Student: The target is the lactose-specific IIa component of the PTS system from Erysipelotrichaceae.

Target sequence: MKKEDLQIVAFQMISYAGEAVAAYVEALKLFRAGQIEESRKKYELGNENLNLCHTKQMEVIVKESNGENVPYSLVMTHAQDHYSTAYNLQLLCKIFMDKED

Starting nanobody: QVQLVESGGGLVQAGGTLKLSCAASGSIESIYNLAWYRQAPGKQRELVASIDKDGKIKYADSVKGRFTISKDNAENTLYLRMNSLKPEDTAVYYCKALISENLLPAEYWGQGTQVTVSS

Predicted starting complex, target first:
């Protein structure tokens, strides 16, 4: 796998994770304000973006699992941090808003 | 938790054919990649063949044209048909699954099945 291709995936992950984080934060704000229906819509938007980010992450993991060389990239490490942030915000949304999925 | 159970190994003469099976059970909703690996005595474990969720297949150069990987999604079973077997194919063959569990990657291995090819 070329480093340039890996970094493109990393930036896609950062973008999707950023959208997920923003959506989850807004979902929590709306929930606290009593706007439950709007909160759920933002939560689902967060889920869409988190799933897209995860799909990009898995594309790289599949290549590595199949023996393809995946070069080291600090940008990809940074992308994993963004994914973890979004993932944990989804967990917090579940805790505060209900176990409904 | 995913469990992988291989079967179909055994002793075969050079030029022979074997078909390996790997049955997956448990929480298998999001399988991203299925693969066969093998490890001969004193050697590192090596990829033999893989098939991803989109159906893209890869083979090690040493088995191209002789081995065929396939899967049955309805039965959650991975297959490896091995034709024109050589003594160099003697190894323990392992099934591996790469899955997404709760949006986290997870890797599972079977216990392996012995393939022995006599000359």
């Amino acid at each position: 796998m070329k480093k340039e291709d890996l970094q493109i995936v990393a930036f896609q992950m950062i973008s999707y994770a950023g959208e997920a984080v923003a959506a989850y934060v807004e979902a929590l704000k709306l929930f606290r304000a009593g706007q439950i229906e709007e909160s759920r819509k933002k939560y689902e938007l967060g889920n869409e973006n988190l799933n897209l980010c995860h799909t990009k992450q898995m594309e790289v993991i599949v290549k590595e699992s199949n023996g393809e060389n995946v070069p080291y990239s600090l940008v990809m490490t940074h992308a994993q941090d963004h994914y973890s942030t979004a993932y944990n915000l989804q967990l917090l949304c579940k805790i505060f808003m209900d176990k409904e999925d | 938790q995913v469990q992988l159970v291989e079967s179909g190994g055994g002793l075969v003469q050079a030029g022979g054919t074997l078909k390996l099976s790997c049955a997956a059970s448990g929480s298998i909703e999001s399988i991203y990649n299925l693969a066969w690996y093998r490890q001969a005595p004193g050697k590192q474990r090596e990829l033999v063949a893989s098939i991803d969720k989109d159906g893209k297949i890869k083979y090690a150069d040493s088995v191209k044209g002789r081995f065929t990987i396939s899967k049955d999604n309805a039965e959650n079973t991975l297959y490896l048909r091995m034709n024109s077997l050589k003594p160099e194919d003697t190894a323990v063959y392992y099934c591996k699954a790469l899955i997404s569990e709760n949006l986290l990657p997870a890797e599972y291995w079977g216990q392996g099945t012995q393939v022995t090819v006599s000359s």

Tutor: All structures and outcomes here are computed predictions, not measurements of binding.

Student: Numbering sequentially along each chain, what does Y32V+K58Y+N102K do to the nanobody?

Tutor: It scores far below the starting design, our parent sequence. In the parent, Tyr32 in CDR1 rests against target Met58, Lys58 in CDR2 forms a salt bridge with target Glu68, and Asn102 in CDR3 makes a backbone hydrogen bond to target Tyr87. The candidate cannot be placed reliably, so its contacts are unknown.

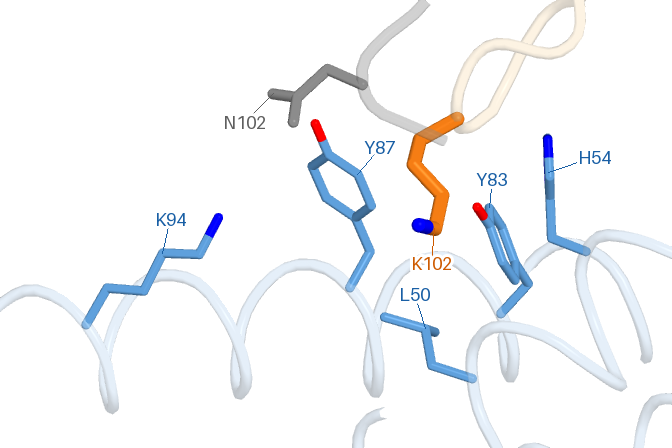
N102K is overlaid on the parent's pose near target Tyr87 and Lys94, with the old side chain gray, the new one orange and target residues blue. In every panel, a dashed line is a polar contact in that particular model; some don't hold up in repeat predictions, and the text doesn't count them.

Student: What about N102W+L103A+L104I, all in CDR3?

Tutor: This candidate also scores far below the parent sequence, with no dependable pose. Binder Leu103 normally nestles against target Leu50, His54 and Tyr87, and its neighbor Leu104 touches the same tyrosine. Alanine would remove much of that nonpolar surface, though the bulky tryptophan could also be responsible.

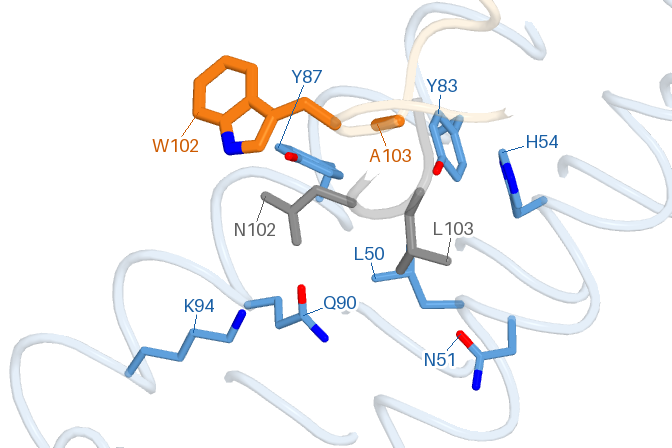
L103A and N102W are overlaid on the parent's pose beside target Leu50, His54 and Tyr87.

Student: How does S100E+L104F+P105E fare?

Tutor: Its score falls far below the parent's. Binder Ser100 originally hydrogen-bonds to target His54, while Pro105 lies against target Met58 and Ile61. Charged glutamates may suit this largely nonpolar patch poorly, but without a trustworthy pose I cannot separate their effects from the phenylalanine's.

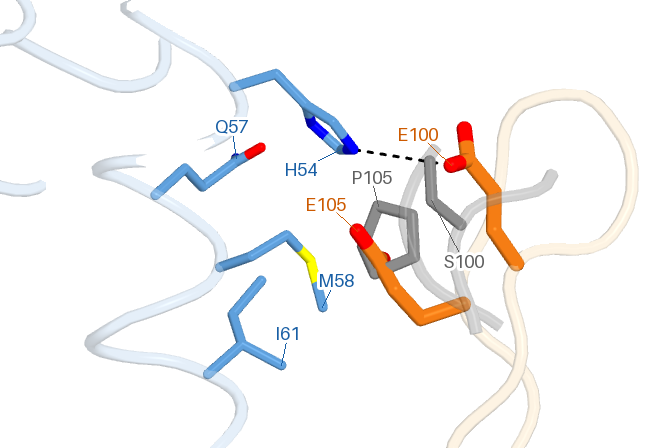
P105E and S100E appear with target His54, Gln57, Met58 and Ile61.

Student: And K58Y by itself?

Tutor: It scores level with the parent sequence and is not kept. The salt bridge to target Glu68 gives way to tyrosine contacts with target Asn66 and Gly67. Other contacts shift too: binder Asp52 gains a hydrogen bond to target Asn66, and framework Tyr37 loses one to the backbone of target Ser65. The salt bridge therefore seems replaceable, and K58Y alone does not explain the first candidate's drop.

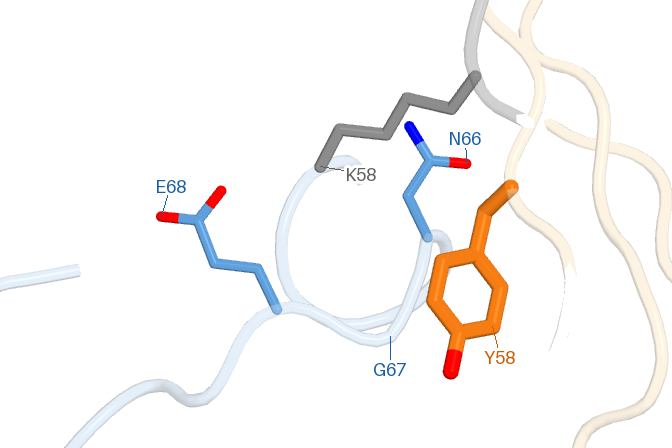
K58Y is shown beside target Asn66, Gly67 and Glu68.

Student: What happens with S100I?

Tutor: That single replacement scores far below the parent sequence. The binder's small serine both touches and hydrogen-bonds to target His54, whereas the isoleucine candidate has no reliable placement. Losing the hydroxyl, adding branched bulk, or both could be the cause.

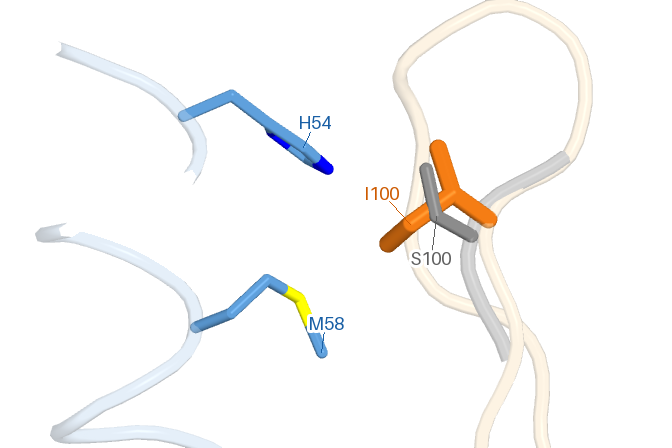
S100I is shown with target His54 and Met58.

Student: How about S100Q at the same position?

Tutor: Again the score is far below the parent's, and the pose is uncertain. Glutamine can form hydrogen bonds, so polarity alone appears insufficient. The contact with target His54 may depend on serine's short reach.

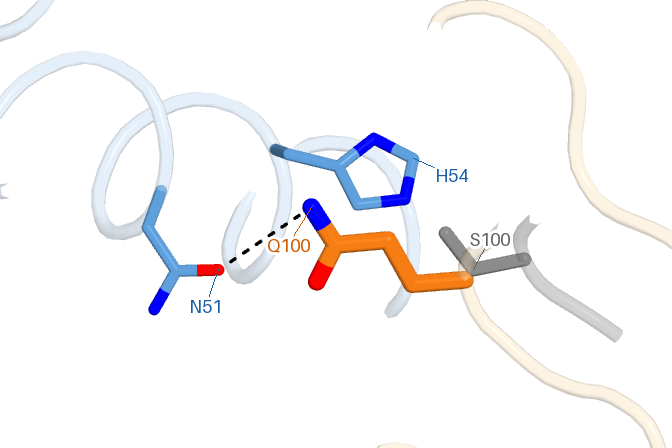
S100Q appears near target Asn51 and His54.

Student: Where does L104M land?

Tutor: It scores about even with the parent sequence, so leucine stays. Methionine leans on target Tyr87 just as leucine does, suggesting that another flexible, nonpolar side chain can serve against this ring.

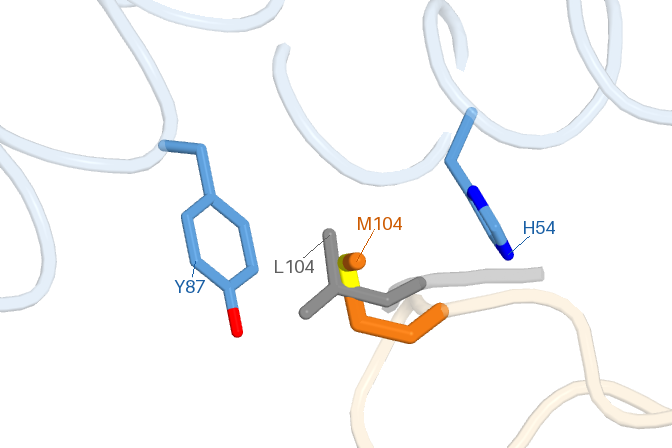
L104M is drawn with target His54 and Tyr87.

Student: What does S100K do?

Tutor: It scores far below the parent sequence. No credible pose emerges to show what becomes of the hydrogen bond to target His54. Nonpolar, neutral polar and positively charged replacements all fare badly at binder position 100, and all are larger than serine, which points to limited room or a need for its particular geometry.

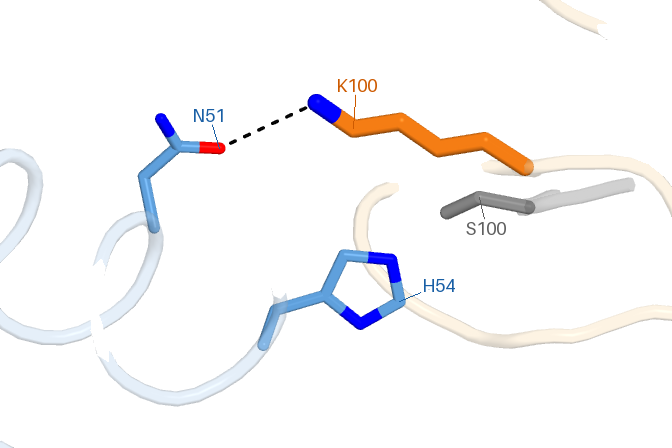
S100K is drawn near target Asn51 and His54.

Student: And L104I alone?

Tutor: The score is essentially unchanged, and the parent sequence stands. Isoleucine preserves the contact with target Tyr87 despite its different branching. The drop with N102W+L103A+L104I thus more likely involves the other two replacements.

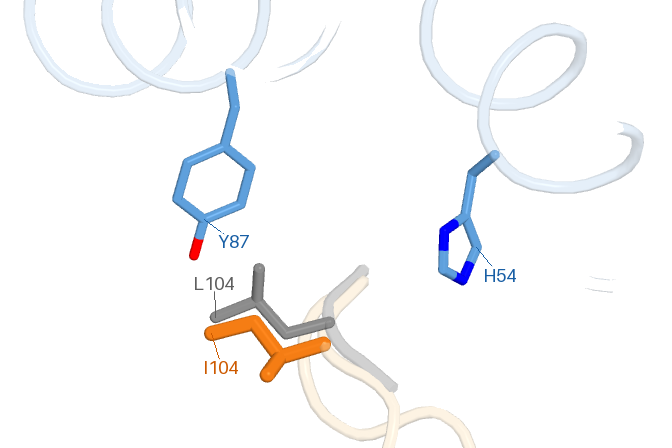
L104I appears beside target His54 and Tyr87.

Student: What comes of S50T+K96Y+L98Y?

Tutor: This combination scores far below the parent sequence. In the parent, binder Ser50 hydrogen-bonds to target Asn66, Lys96 bonds to both the backbone and side chain of target Ser65, and Leu98 sits against target Met58, Ile61 and Val62. Two tyrosine rings might crowd this area and disrupt those bonds, but the candidate's placement is too uncertain to tell.

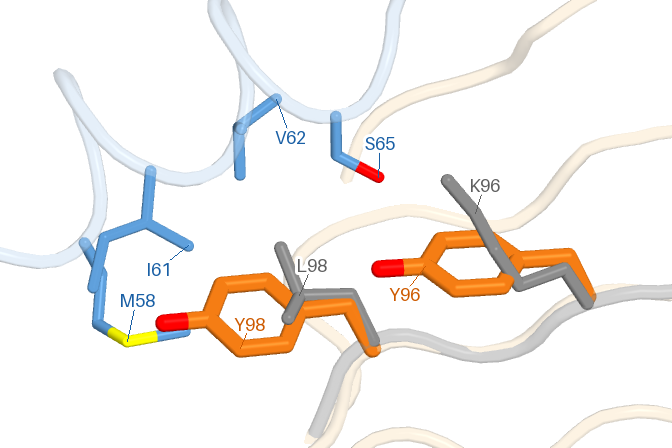
L98Y and K96Y are overlaid on the parent's pose by target Met58, Ile61, Val62 and Ser65.

Student: How does N33L+L98M+P105W compare?

Tutor: It scores on a par with the parent sequence and is not adopted. In CDR1, Asn33 touches target Val62 and hydrogen-bonds to Asn66; leucine instead lies against target Ser65 and Asn66. Binder Met98 keeps target Ile61 and Val62 but trades Met58 for Ser65, while Trp105 covers the same target residues as proline. Binder Leu47 and Ser100 also lose some packing. An even result could conceal offsetting gains and losses.

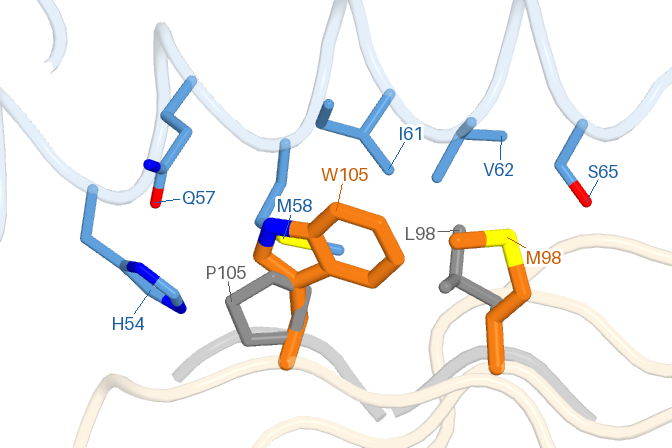
L98M and P105W are shown with target Met58, Ile61, Val62 and Ser65.

Student: What is the result for Y32M?

Tutor: It scores below the parent sequence. Methionine retains the contact with target Met58 and adds Val62, so the contacts alone do not explain the decline. Perhaps a rigid aromatic ring fits this surface, or supports CDR1, better than a flexible chain.

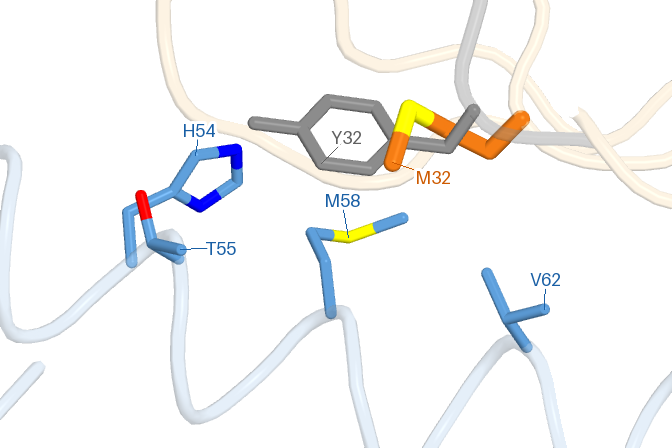
Y32M is shown near target Thr55, Met58 and Val62.

Student: And S50L, in CDR2?

Tutor: This one comes in below the parent's score too. Leucine still touches target Asn66 but cannot make serine's hydrogen bond. Elsewhere, binder Asn33 exchanges its contact with target Val62 for a hydrogen bond to Ser65, binder Ser100 shifts its packing from target His54 to Met58, and framework Leu47 loses target Asn66. The missing bond or this rearrangement could account for the cost.

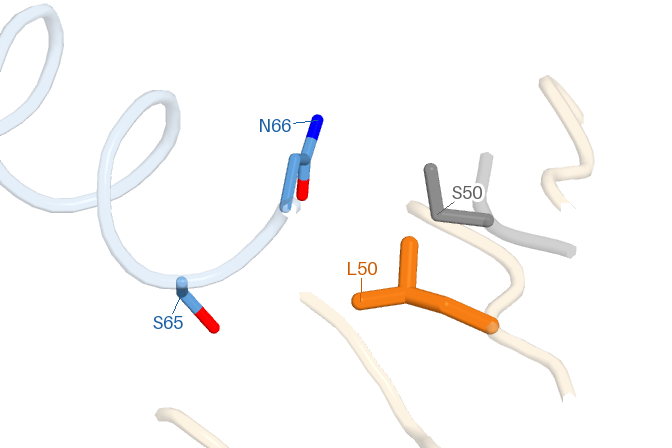
S50L appears beside target Ser65 and Asn66.

Student: What about Y32L+N33S+K58S?

Tutor: It scores far below the parent sequence and has no convincing pose. All three side chains shrink, which could weaken the original contacts with target Met58, Val62, Asn66 and Glu68. Losing the ring at binder position 32 echoes Y32M, though its share cannot be isolated here.

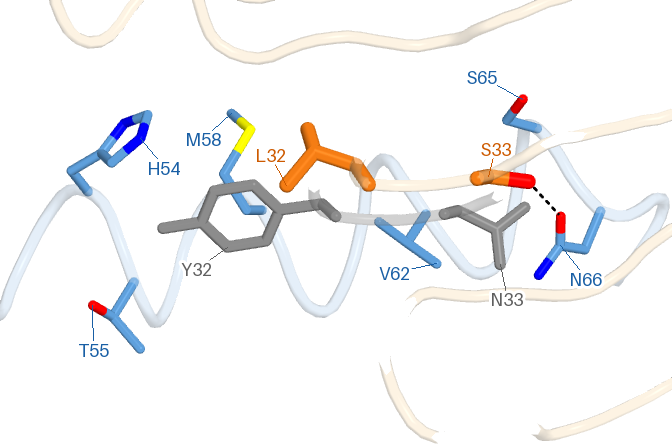
Y32L and N33S are drawn with target Met58, Val62, Ser65 and Asn66.

Student: How does S50T+K58Q+N102I turn out?

Tutor: Its score sits far below the parent's. The original residues make polar contacts with target Asn66, Glu68 and Tyr87, respectively, and the new ones cannot be located with confidence. Binder Asn102 bonds through its backbone, which isoleucine could do in principle, so any harm there might come through loop shape. The cause remains unresolved.

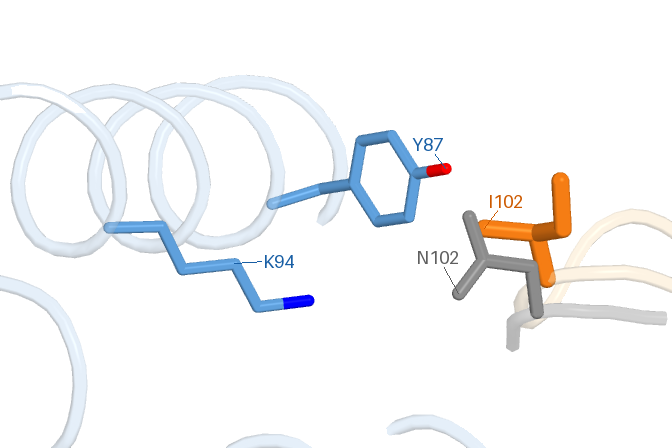
N102I is shown near target Tyr87 and Lys94.

Student: Where does L103F+L104Y+P105G come out?

Tutor: It scores far below the parent sequence, with no reliable placement. In the parent, this stretch of CDR3 covers target Leu50, His54, Met58, Ile61 and Tyr87, and the backbone of binder Leu103 hydrogen-bonds to target His54 and Tyr83. Two aromatic rings may fit poorly where the leucines sit, while glycine removes proline's nonpolar surface and may loosen the loop. Any of the three could contribute.

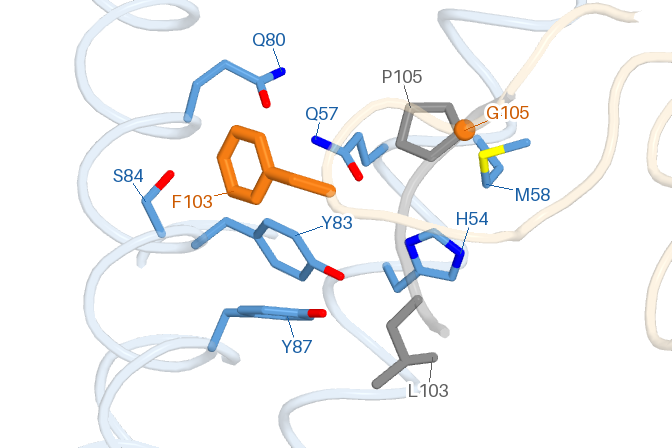
L103F and P105G are overlaid on the parent's pose near target His54, Met58, Tyr83 and Tyr87.

Student: What does N33L do on its own?

Tutor: It scores above the parent sequence and becomes the new parent. Leucine gives up asparagine's contact with target Val62 and hydrogen bond to Asn66, settling against target Ser65 and Asn66, while framework Leu47 loses its contact there. Even polar residues offer carbon surface, and a close fit against it may outweigh the lost bond. This also suggests that L98M and P105W together cancel the benefit in the earlier combination.

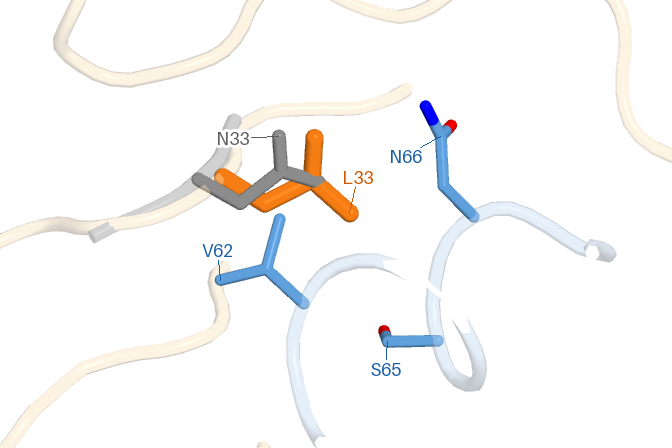
N33L is shown with target Val62, Ser65 and Asn66.

Student: With Leu33 in place, how does S30I+Y32W+L103M fare?

Tutor: The candidate scores above the parent sequence, and all three replacements are kept. Binder position 30 makes no steady target contact as either serine or isoleucine. Binder Tyr32 touches target Met58 and Val62 in this parent, and tryptophan's broader ring keeps both while reaching Thr55. Binder Met103 trades leucine's contact with target Tyr87 for one with Asn51, retaining the packing against target Leu50 and His54 and the backbone hydrogen bonds to His54 and Tyr83. A better fit along the target helix could explain the gain, but no single replacement can take the credit.

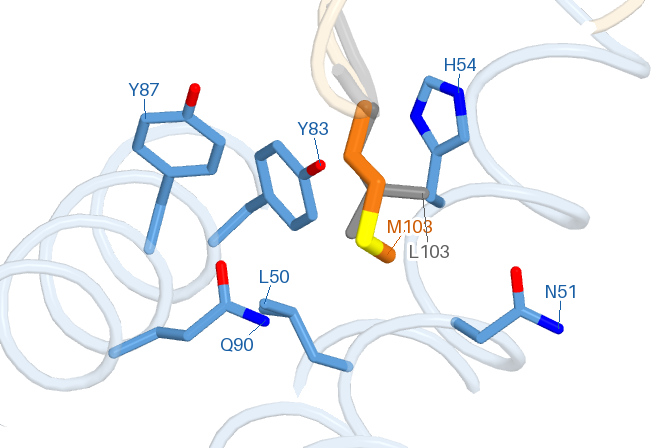
L103M appears among target Leu50, Asn51, His54, Tyr83 and Tyr87.

Student: Which design is the best overall?

Tutor: The one carrying S30I+Y32W+N33L+L103M. It scores far above the starting design, and its interface is predicted with moderate confidence.

Final nanobody: QVQLVESGGGLVQAGGTLKLSCAASGSIEIIWLLAWYRQAPGKQRELVASIDKDGKIKYADSVKGRFTISKDNAENTLYLRMNSLKPEDTAVYYCKALISENMLPAEYWGQGTQVTVSS

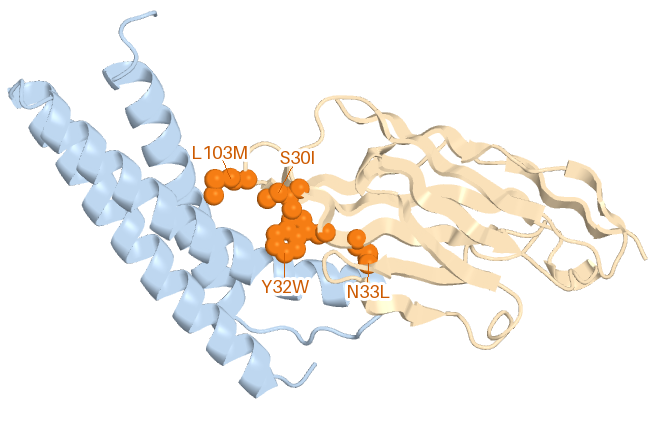
The whole final complex is shown with the target pale blue, the binder pale orange and the side chains that differ from the start as orange spheres.

Student: What does this target want from a binder?

Tutor: The predictions favor nonpolar cover for its helical surface, supported by well-placed hydrogen bonds. In CDR1, that means an aromatic ring at position 32 over target Met58 and Val62, and leucine at 33 against target Ser65 and Asn66. In CDR3, the best design keeps Leu98 and Pro105 on target Met58 and Ile61. Binder position 103 suits methionine or leucine beside target Leu50 and His54, while 104 accepts leucine, isoleucine or methionine against target Tyr87.

Among the polar contacts, the clearest preference is for binder Ser100 at target His54, followed by binder Ser50 at target Asn66. The best design also retains the bonds from binder Lys96 to target Ser65 and from the backbone of binder Asn102 to target Tyr87, though neither position is varied alone. The salt bridge from binder Lys58 appears optional, and in the final design that lysine bonds to the backbone of target Asn66 instead.

The predictions argue against larger side chains at binder position 100, leucine at 50 and loss of the ring at 32. They also disfavor sweeping changes of size or charge across several CDR3 positions at once.